Researcher: The target is a NUDIX hydrolase: MKYRRKGVSIIDTKKGILVCAIGDTYILPGGGARPWESRKRAAIRELFEETGLNTKKIKYLFKDVGIKWHDYKGRLVRNYSKVFLVDAVGIPRPSHEIRKIGYFNKKSKIKIGEGSKKIIEKYWNEFK

The starting nanobody, numbered sequentially, is: QVQLVESGGALVQPGGSLRLSCAASGFIVYYFDMRWYRQAPGKEREWVAGMLEKSDDTSYEDSVKGRFTISRDDARNTVYLQMNSLKPEDTAVYYCNVFLGTDYWGQGTQVTVSS

Predicted structure:
């Protein structure tokens, strides 16, 4: 089992939690930390790269061990994520691998990834 | 809508060659790890080859190294598996795979290597 350090951003808006589509599935903005990079810095960097949003305030919330997935070598991988509450500025726009911006709430019909759903539900239950 | 469609499977003699294709839609293959798996009758699905996102880095299961080559055509959003020096042990259904928050699989394409 390979562990990947990841930074993840929760942006809680009146429309719901900001999420990004990769293919048909929406996930929280975020990505792997570089070897020289904290997971906080990775969360900030990935948010900008994926959405164009700048970070105004950032607060650590909790750690999350992600679902199992496979890398290109067929190895099982889990993300060792730090989850941050982010107060962001700007108008979100999809960039790089992101096809659409969406908002996830209890009435949403969008398909949310299992890992992101787990994180959002913990946020709703324990921190909101 | 995410879809993976494999093609190119056929019946071939030992020592022959085939090129499998995986046409992808609903995502851009360049940005994600792409993988080939195979499943022989009565066996578990096994990883065969993979290509690292945003690069030309590839990796292969030991029994296919030097015989199989994974490649990507970004213009056609398609991944290939070139299979040379085919052996009866390569007989399987071959699947293309990507992880986009969840695993997506194609329907598979049958490769049969028989004398």
């Amino acid at each position: 089992m390979k562990y990947r350090r990841k930074g993840v951003s929760i942006i809680d808006t009146k429309k719901g939690i900001l999420v990004c589509a990769i293919g048909d599935t929406y996930i929280l903005p975020g990505g792997g930390a570089r070897p020289w990079e904290s997971r906080k810095r990775a969360a900030i960097r990935e948010l900008f790269e994926e959405t164009g949003l700048n970070t105004k305030k950032i607060k650590y919330l909790f750690k999350d061990v992600g679902i199992k997935w496979h890398d290109y070598k067929g190895r099982l991988v889990r993300n060792y994520s730090k989850v941050f509450l982010v107060d962001a500025v700007g108008i979100p726009r999809p960039s790089h691998e992101i096809r659409k911006i969406g908002y996830f709430n209890k009435k949403s019909k969008i398909k949310i990834g299992e890992g992101s759903k787990k994180i959002i539900e913990k946020y709703w239950n324990e921190f909101k | 809508q995410v879809q993976l469609v494999e093609s190119g499977g056929a019946l071939v003699q030992p020592g022959g060659s085939l090129r499998l294709s995986c046409a992808a839609s609903g995502f851009i293959v360049y940005y994600f790890d792409m993988r080939w798996y195979r499943q022989a009758p009565g066996k578990e699905r096994e990883w065969v080859a993979g290509m690292l996102e945003k690069s030309d880095d590839t990796s292969y299961e030991d029994s296919v190294k030097g015989r199989f080559t994974i490649s990507r055509d970004d213009a056609r959003n398609t991944v290939y598996l070139q299979m040379n020096s085919l052996k009866p042990e390569d007989t399987a259904v071959y699947y293309c795979n990507v992880f986009l928050g969840t695993d997506y699989w194609g329907q598979g394409t049958q490769v049969t290597v028989s004398s």

Modeller: All structures and outcomes here are computed predictions, not measurements.

Researcher: What does G50T+D57F+T58F in the binder's CDR2 do?

Modeller: The modelled interaction gets much weaker, with no reliable pose. In the starting design, D57 rests against target Y72, while G50 and T58 graze it. Larger side chains may crowd that tyrosine, though no single swap can be blamed.

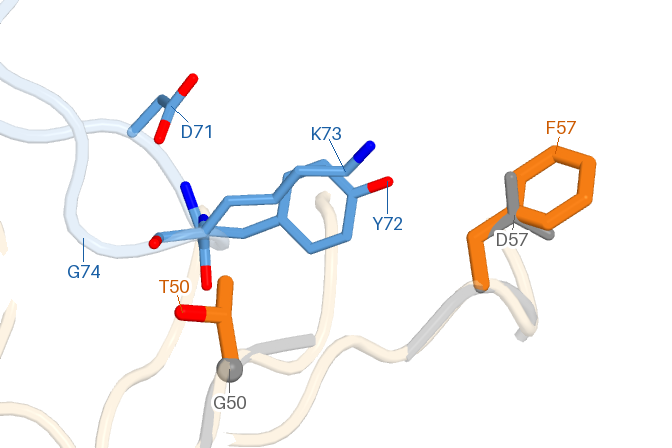
D57F and G50T laid onto the parent's pose near target Y72, with old side chains gray, new ones orange and target residues blue. In every panel, a dashed line is a polar contact in that particular model; the discussion ignores those that don't recur across predictions.

Researcher: And S59Y, also in CDR2?

Modeller: Predicted affinity falls. Tyrosine touches target Y72 and K73 just as serine does, so the contacts don't explain the drop.

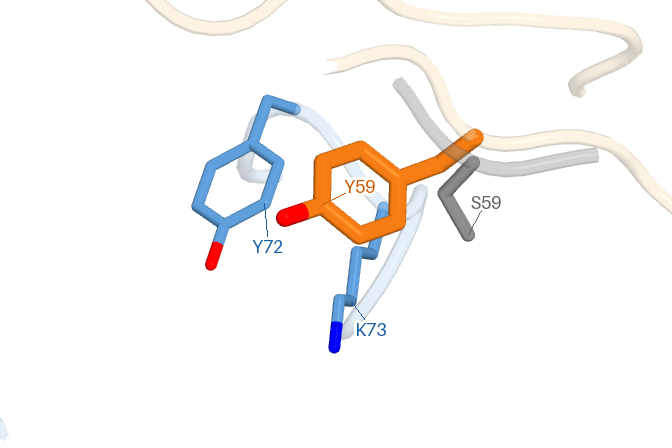
S59Y beside target Y72 and K73.

Researcher: What about Y31R+L52D, spanning CDR1 and CDR2?

Modeller: This is a far poorer predicted binder, and its placement is uncertain. Originally Y31 lies against target H96 and E97, and L52 against target Y72. Both swaps put charge in place of a largely nonpolar surface, and either could be responsible.

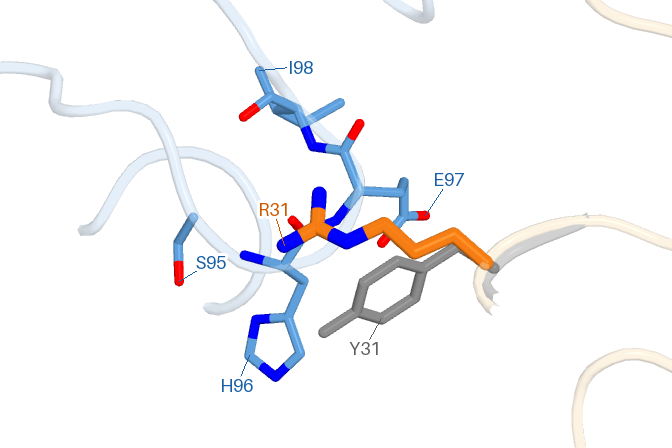
Y31R laid onto the parent's pose near target H96 and E97.

Researcher: Suppose the only swap is Y31F?

Modeller: That is predicted to be neutral. Phenylalanine keeps the contacts with target H96 and E97, suggesting that the hydroxyl is dispensable. The parent retains tyrosine.

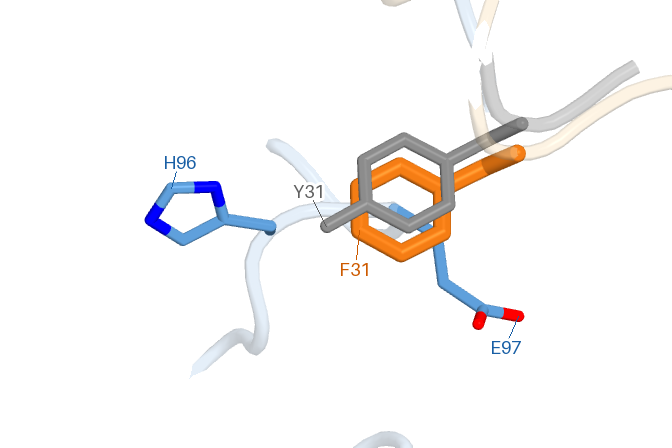
Y31F beside target H96 and E97.

Researcher: How does L52R fare?

Modeller: Predicted affinity rises, and this variant becomes the parent. Arginine, like leucine, sits against target Y72. A long, positively charged side chain can pair well with an aromatic ring, but that is an inference, since the contact partner is unchanged.

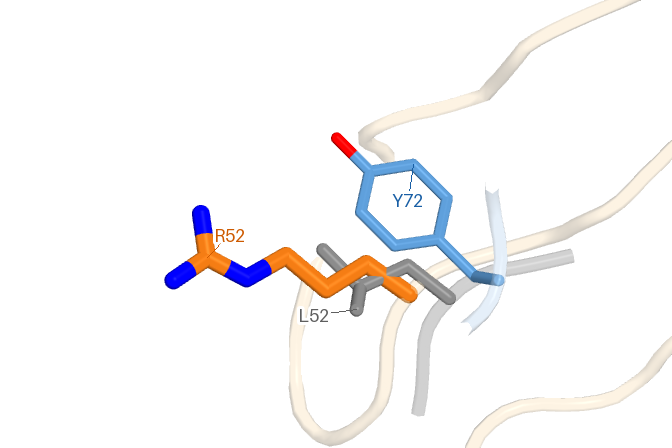
L52R beside target Y72.

Researcher: What happens with R35F in CDR1?

Modeller: The modelled interaction becomes far weaker. R35 hydrogen-bonds to the backbone of target H70 and leans on Y72. Phenylalanine touches target D71 and Y72 but cannot donate that bond. The binder's framework W47 also loses its packing and backbone hydrogen bond with target Y72, so the disruption appears to spread.

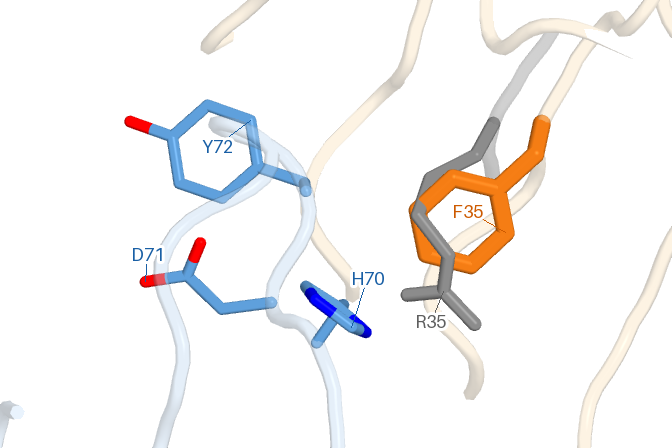
R35F beside target H70, D71 and Y72.

Researcher: And G26W+Y31N+D33M, all in CDR1?

Modeller: The combination is predicted to be deleterious. W26 packs against target R99, replacing glycine's backbone hydrogen bond, and N31 keeps target E97 but loses H96. M33 touches target W69, D71 and Y72, but the bonds from D33 and W47 to the Y72 backbone disappear. The added packing and a new salt bridge from binder K54 to target E97 apparently don't compensate.

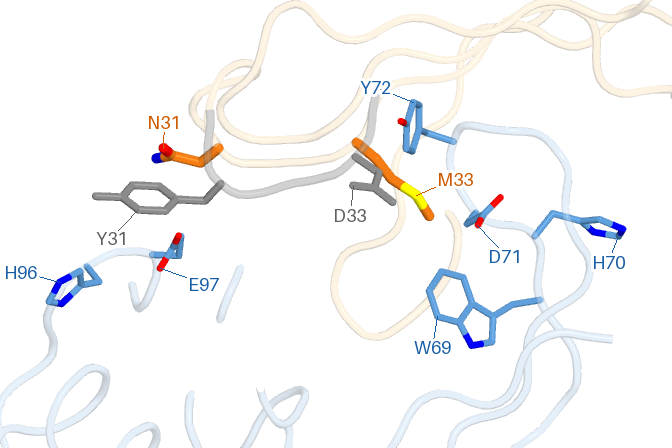
D33M and Y31N near target W69, Y72, H96 and E97.

Researcher: What comes of I28P+G101A, in CDR1 and CDR3?

Modeller: It is a better predicted binder, and both swaps carry forward. G101 only brushes target I22 and I67, whereas alanine settles against target T25. P28 skims target H96 and E97, where I28 has no lasting contact. Binder K54 gains the salt bridge to target E97, while G26 loses its bond to target R99. Both swaps restrict the backbone and may steady the loops, but their contributions can't be separated.

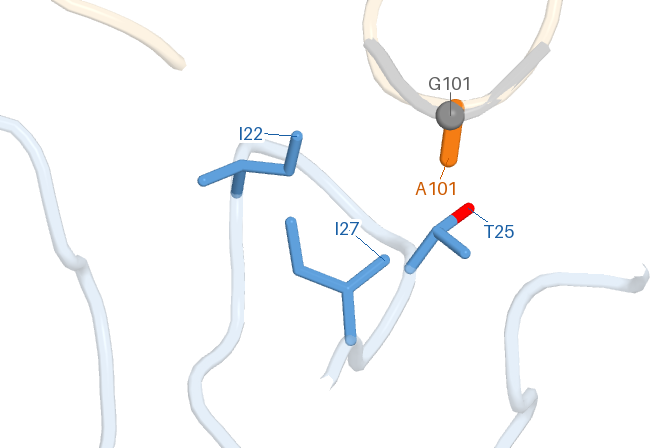
G101A near target I22, T25 and I27.

Researcher: How about Y31F+R52K+D57G?

Modeller: Predicted affinity is about level, so the parent stays. F31 and K52 preserve their predecessors' contacts, while G57 pulls back to a light touch on target Y72. Binder K54's salt bridge goes too, suggesting it is not essential.

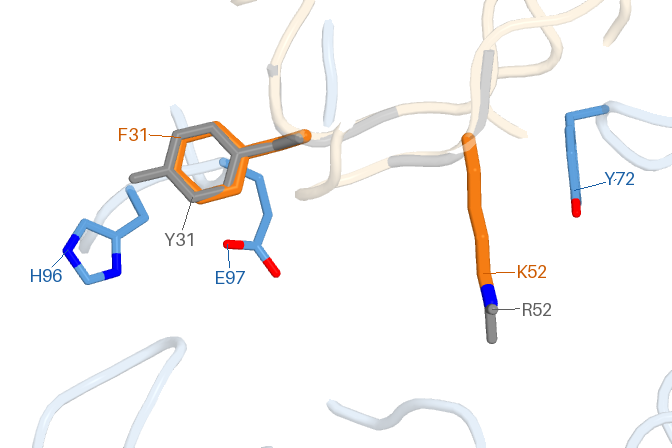
Y31F and R52K near target H96, E97 and Y72.

Researcher: And S59G+F99L, in CDR2 and CDR3?

Modeller: Predicted affinity falls sharply. Glycine scarcely reaches target Y72 and K73, which serine packs against. F99 spans target I67 and W69, but leucine keeps only W69. Binder D33 and W47 lose their bonds to the target Y72 backbone, although binder Y104 gains one to target D24. Trimming both side chains plausibly loosens the fit around Y72.

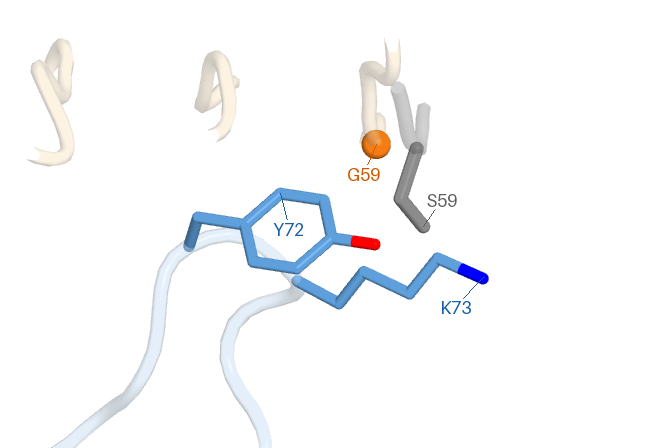
S59G beside target Y72 and K73.

Researcher: What does Y31H+R52K+S59R give?

Modeller: A poorer predicted binder. H31 retains target E97 but loses H96, and K52 stays on target Y72. R59 keeps serine's partners but brings positive charge close to target K73, which may repel it. Binder D57 gains a hydrogen bond to target Y72, and K54 loses its salt bridge. R52K also appears in a neutral variant, making the other swaps likelier causes.

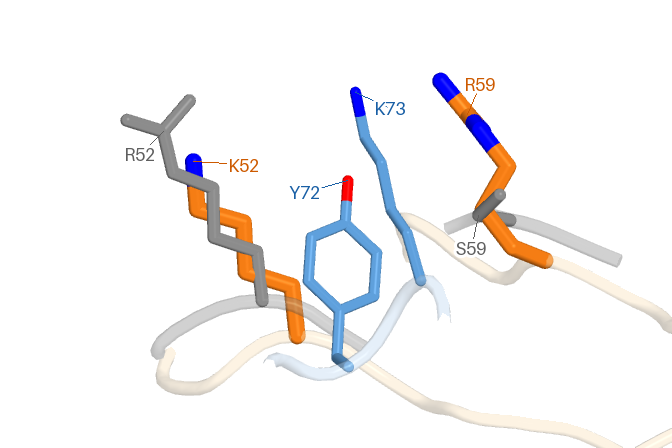
S59R and R52K beside target Y72 and K73.

Researcher: What about P28T+F32Q in CDR1?

Modeller: The modelled interaction is essentially unchanged, and the parent is kept. T28 loses proline's faint contacts, Q32 only grazes target I22 and E97 where phenylalanine packs, and binder K54's salt bridge is absent. The contacts don't explain why these losses cost so little.

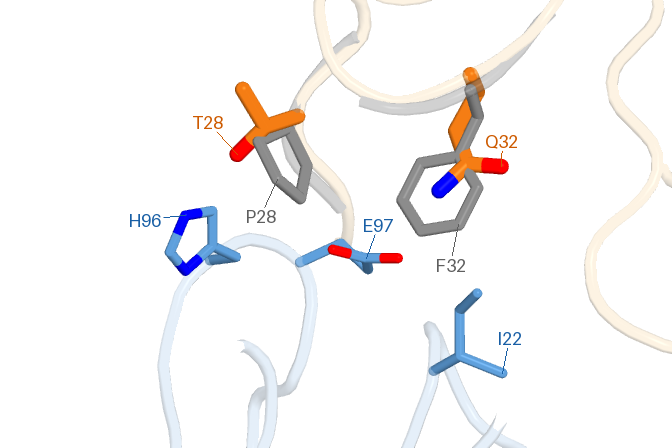
F32Q and P28T near target I22, H96 and E97.

Researcher: And G26L+Y31H+F32L in the same loop?

Modeller: These are predicted to be strongly deleterious. H31 and L32 have no stable hold on the target, giving up its I22, H96 and E97. L26 brushes target I98 instead of G23 and R99, and binder F27 now packs on I98. Framework V2 loses target G23 and D24, including a backbone hydrogen bond. This whole edge of the binder seems to shift.

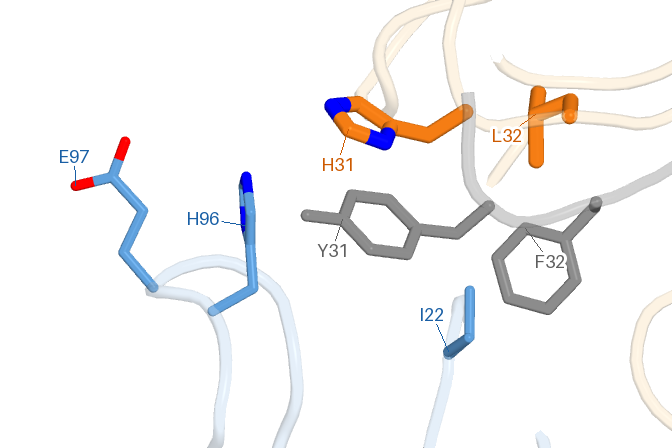
Y31H and F32L near target I22, H96 and E97.

Researcher: What does Y31R do by itself?

Modeller: The modelled interaction gets weaker. Arginine still touches target H96 and E97, but forms no salt bridge with the glutamate, and binder L100 loses target I22. With phenylalanine tolerated here, a large aromatic ring seems to suit the spot better than a positive charge.

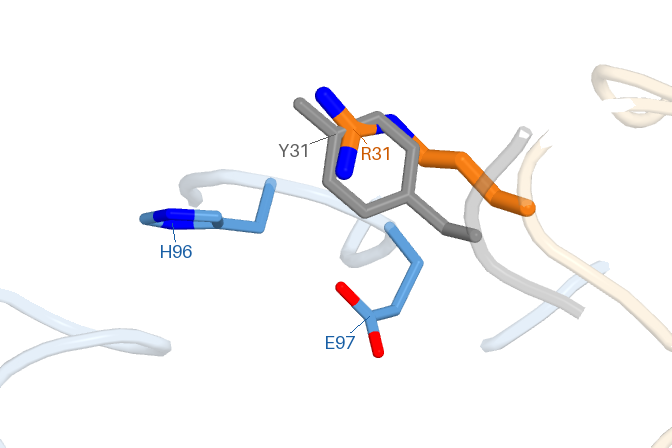
Y31R beside target H96 and E97.

Researcher: How does D33N+R35K+T102V, in CDR1 and CDR3, compare?

Modeller: Predicted affinity rises, making this the new parent. K35 preserves arginine's bond to the target H70 backbone and its packing on Y72. N33 stays against target Y72 without aspartate's hydrogen bond, and V102 loses threonine's slight contact with target K111. The contacts don't account for the gain, and no swap can be credited alone.

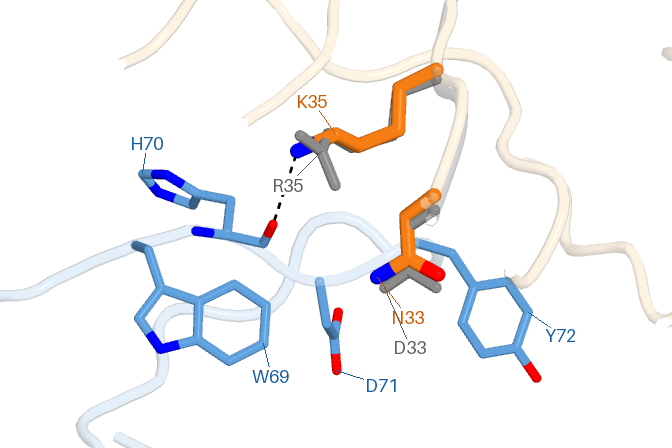
R35K and D33N near target H70, D71 and Y72.

Researcher: And N33H+G50Y?

Modeller: This is a much poorer predicted binder, with no dependable pose. In the parent, N33 lies against target Y72 and G50 just reaches it. Adding rings there may leave that tyrosine too little room. Both variants that enlarge G50 lose their pose, though each includes other swaps.

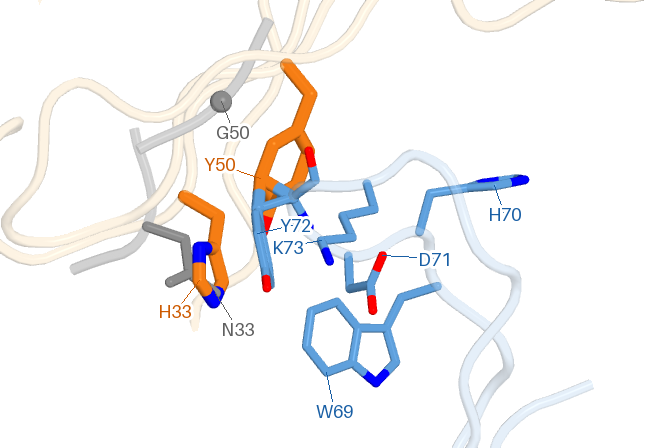
N33H and G50Y laid onto the parent's pose near target Y72.

Researcher: Which design is best overall?

Modeller: The one carrying I28P+D33N+R35K+L52R+G101A+T102V, a far better predicted binder than the start, with a confidently modelled interface: QVQLVESGGALVQPGGSLRLSCAASGFPVYYFNMKWYRQAPGKEREWVAGMREKSDDTSYEDSVKGRFTISRDDARNTVYLQMNSLKPEDTAVYYCNVFLAVDYWGQGTQVTVSS

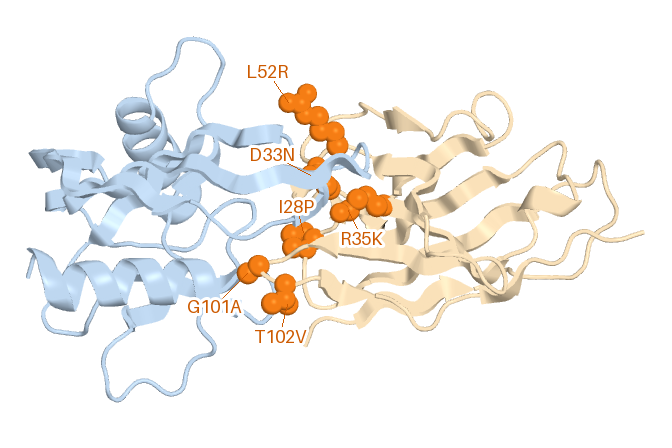
The final complex, with the target pale blue, the binder pale orange and side chains that differ from the start as orange spheres.

Researcher: What does this target want from a binder?

Modeller: The predictions favor a close fit around target Y72, supplied by binder N33, K35, W47, R52, D57 and S59. Position 35 appears to need a long hydrogen-bond donor, lysine or arginine, for the target H70 backbone. Arginine beats leucine at 52, where lysine also seems tolerated, and serine does best among the residues tried at 59. W47's bond to the target Y72 backbone looks worth preserving, since the variants that break it all fare worse.

Elsewhere, the predictions favor tyrosine or phenylalanine at binder position 31, against target H96 and E97. The best design also sets nonpolar F99, L100 and A101 against target I67 and W69, I22, and T25 respectively, and keeps V2 on target G23 and D24.

They disfavor phenylalanine at 35, arginine at 31 and tyrosine at 59. More tentatively, because the evidence comes from combined swaps, they argue against bulk at 26, 33 or 50, negative charge at 52, positive charge beside target K73, and shrinking 59 and 99 together.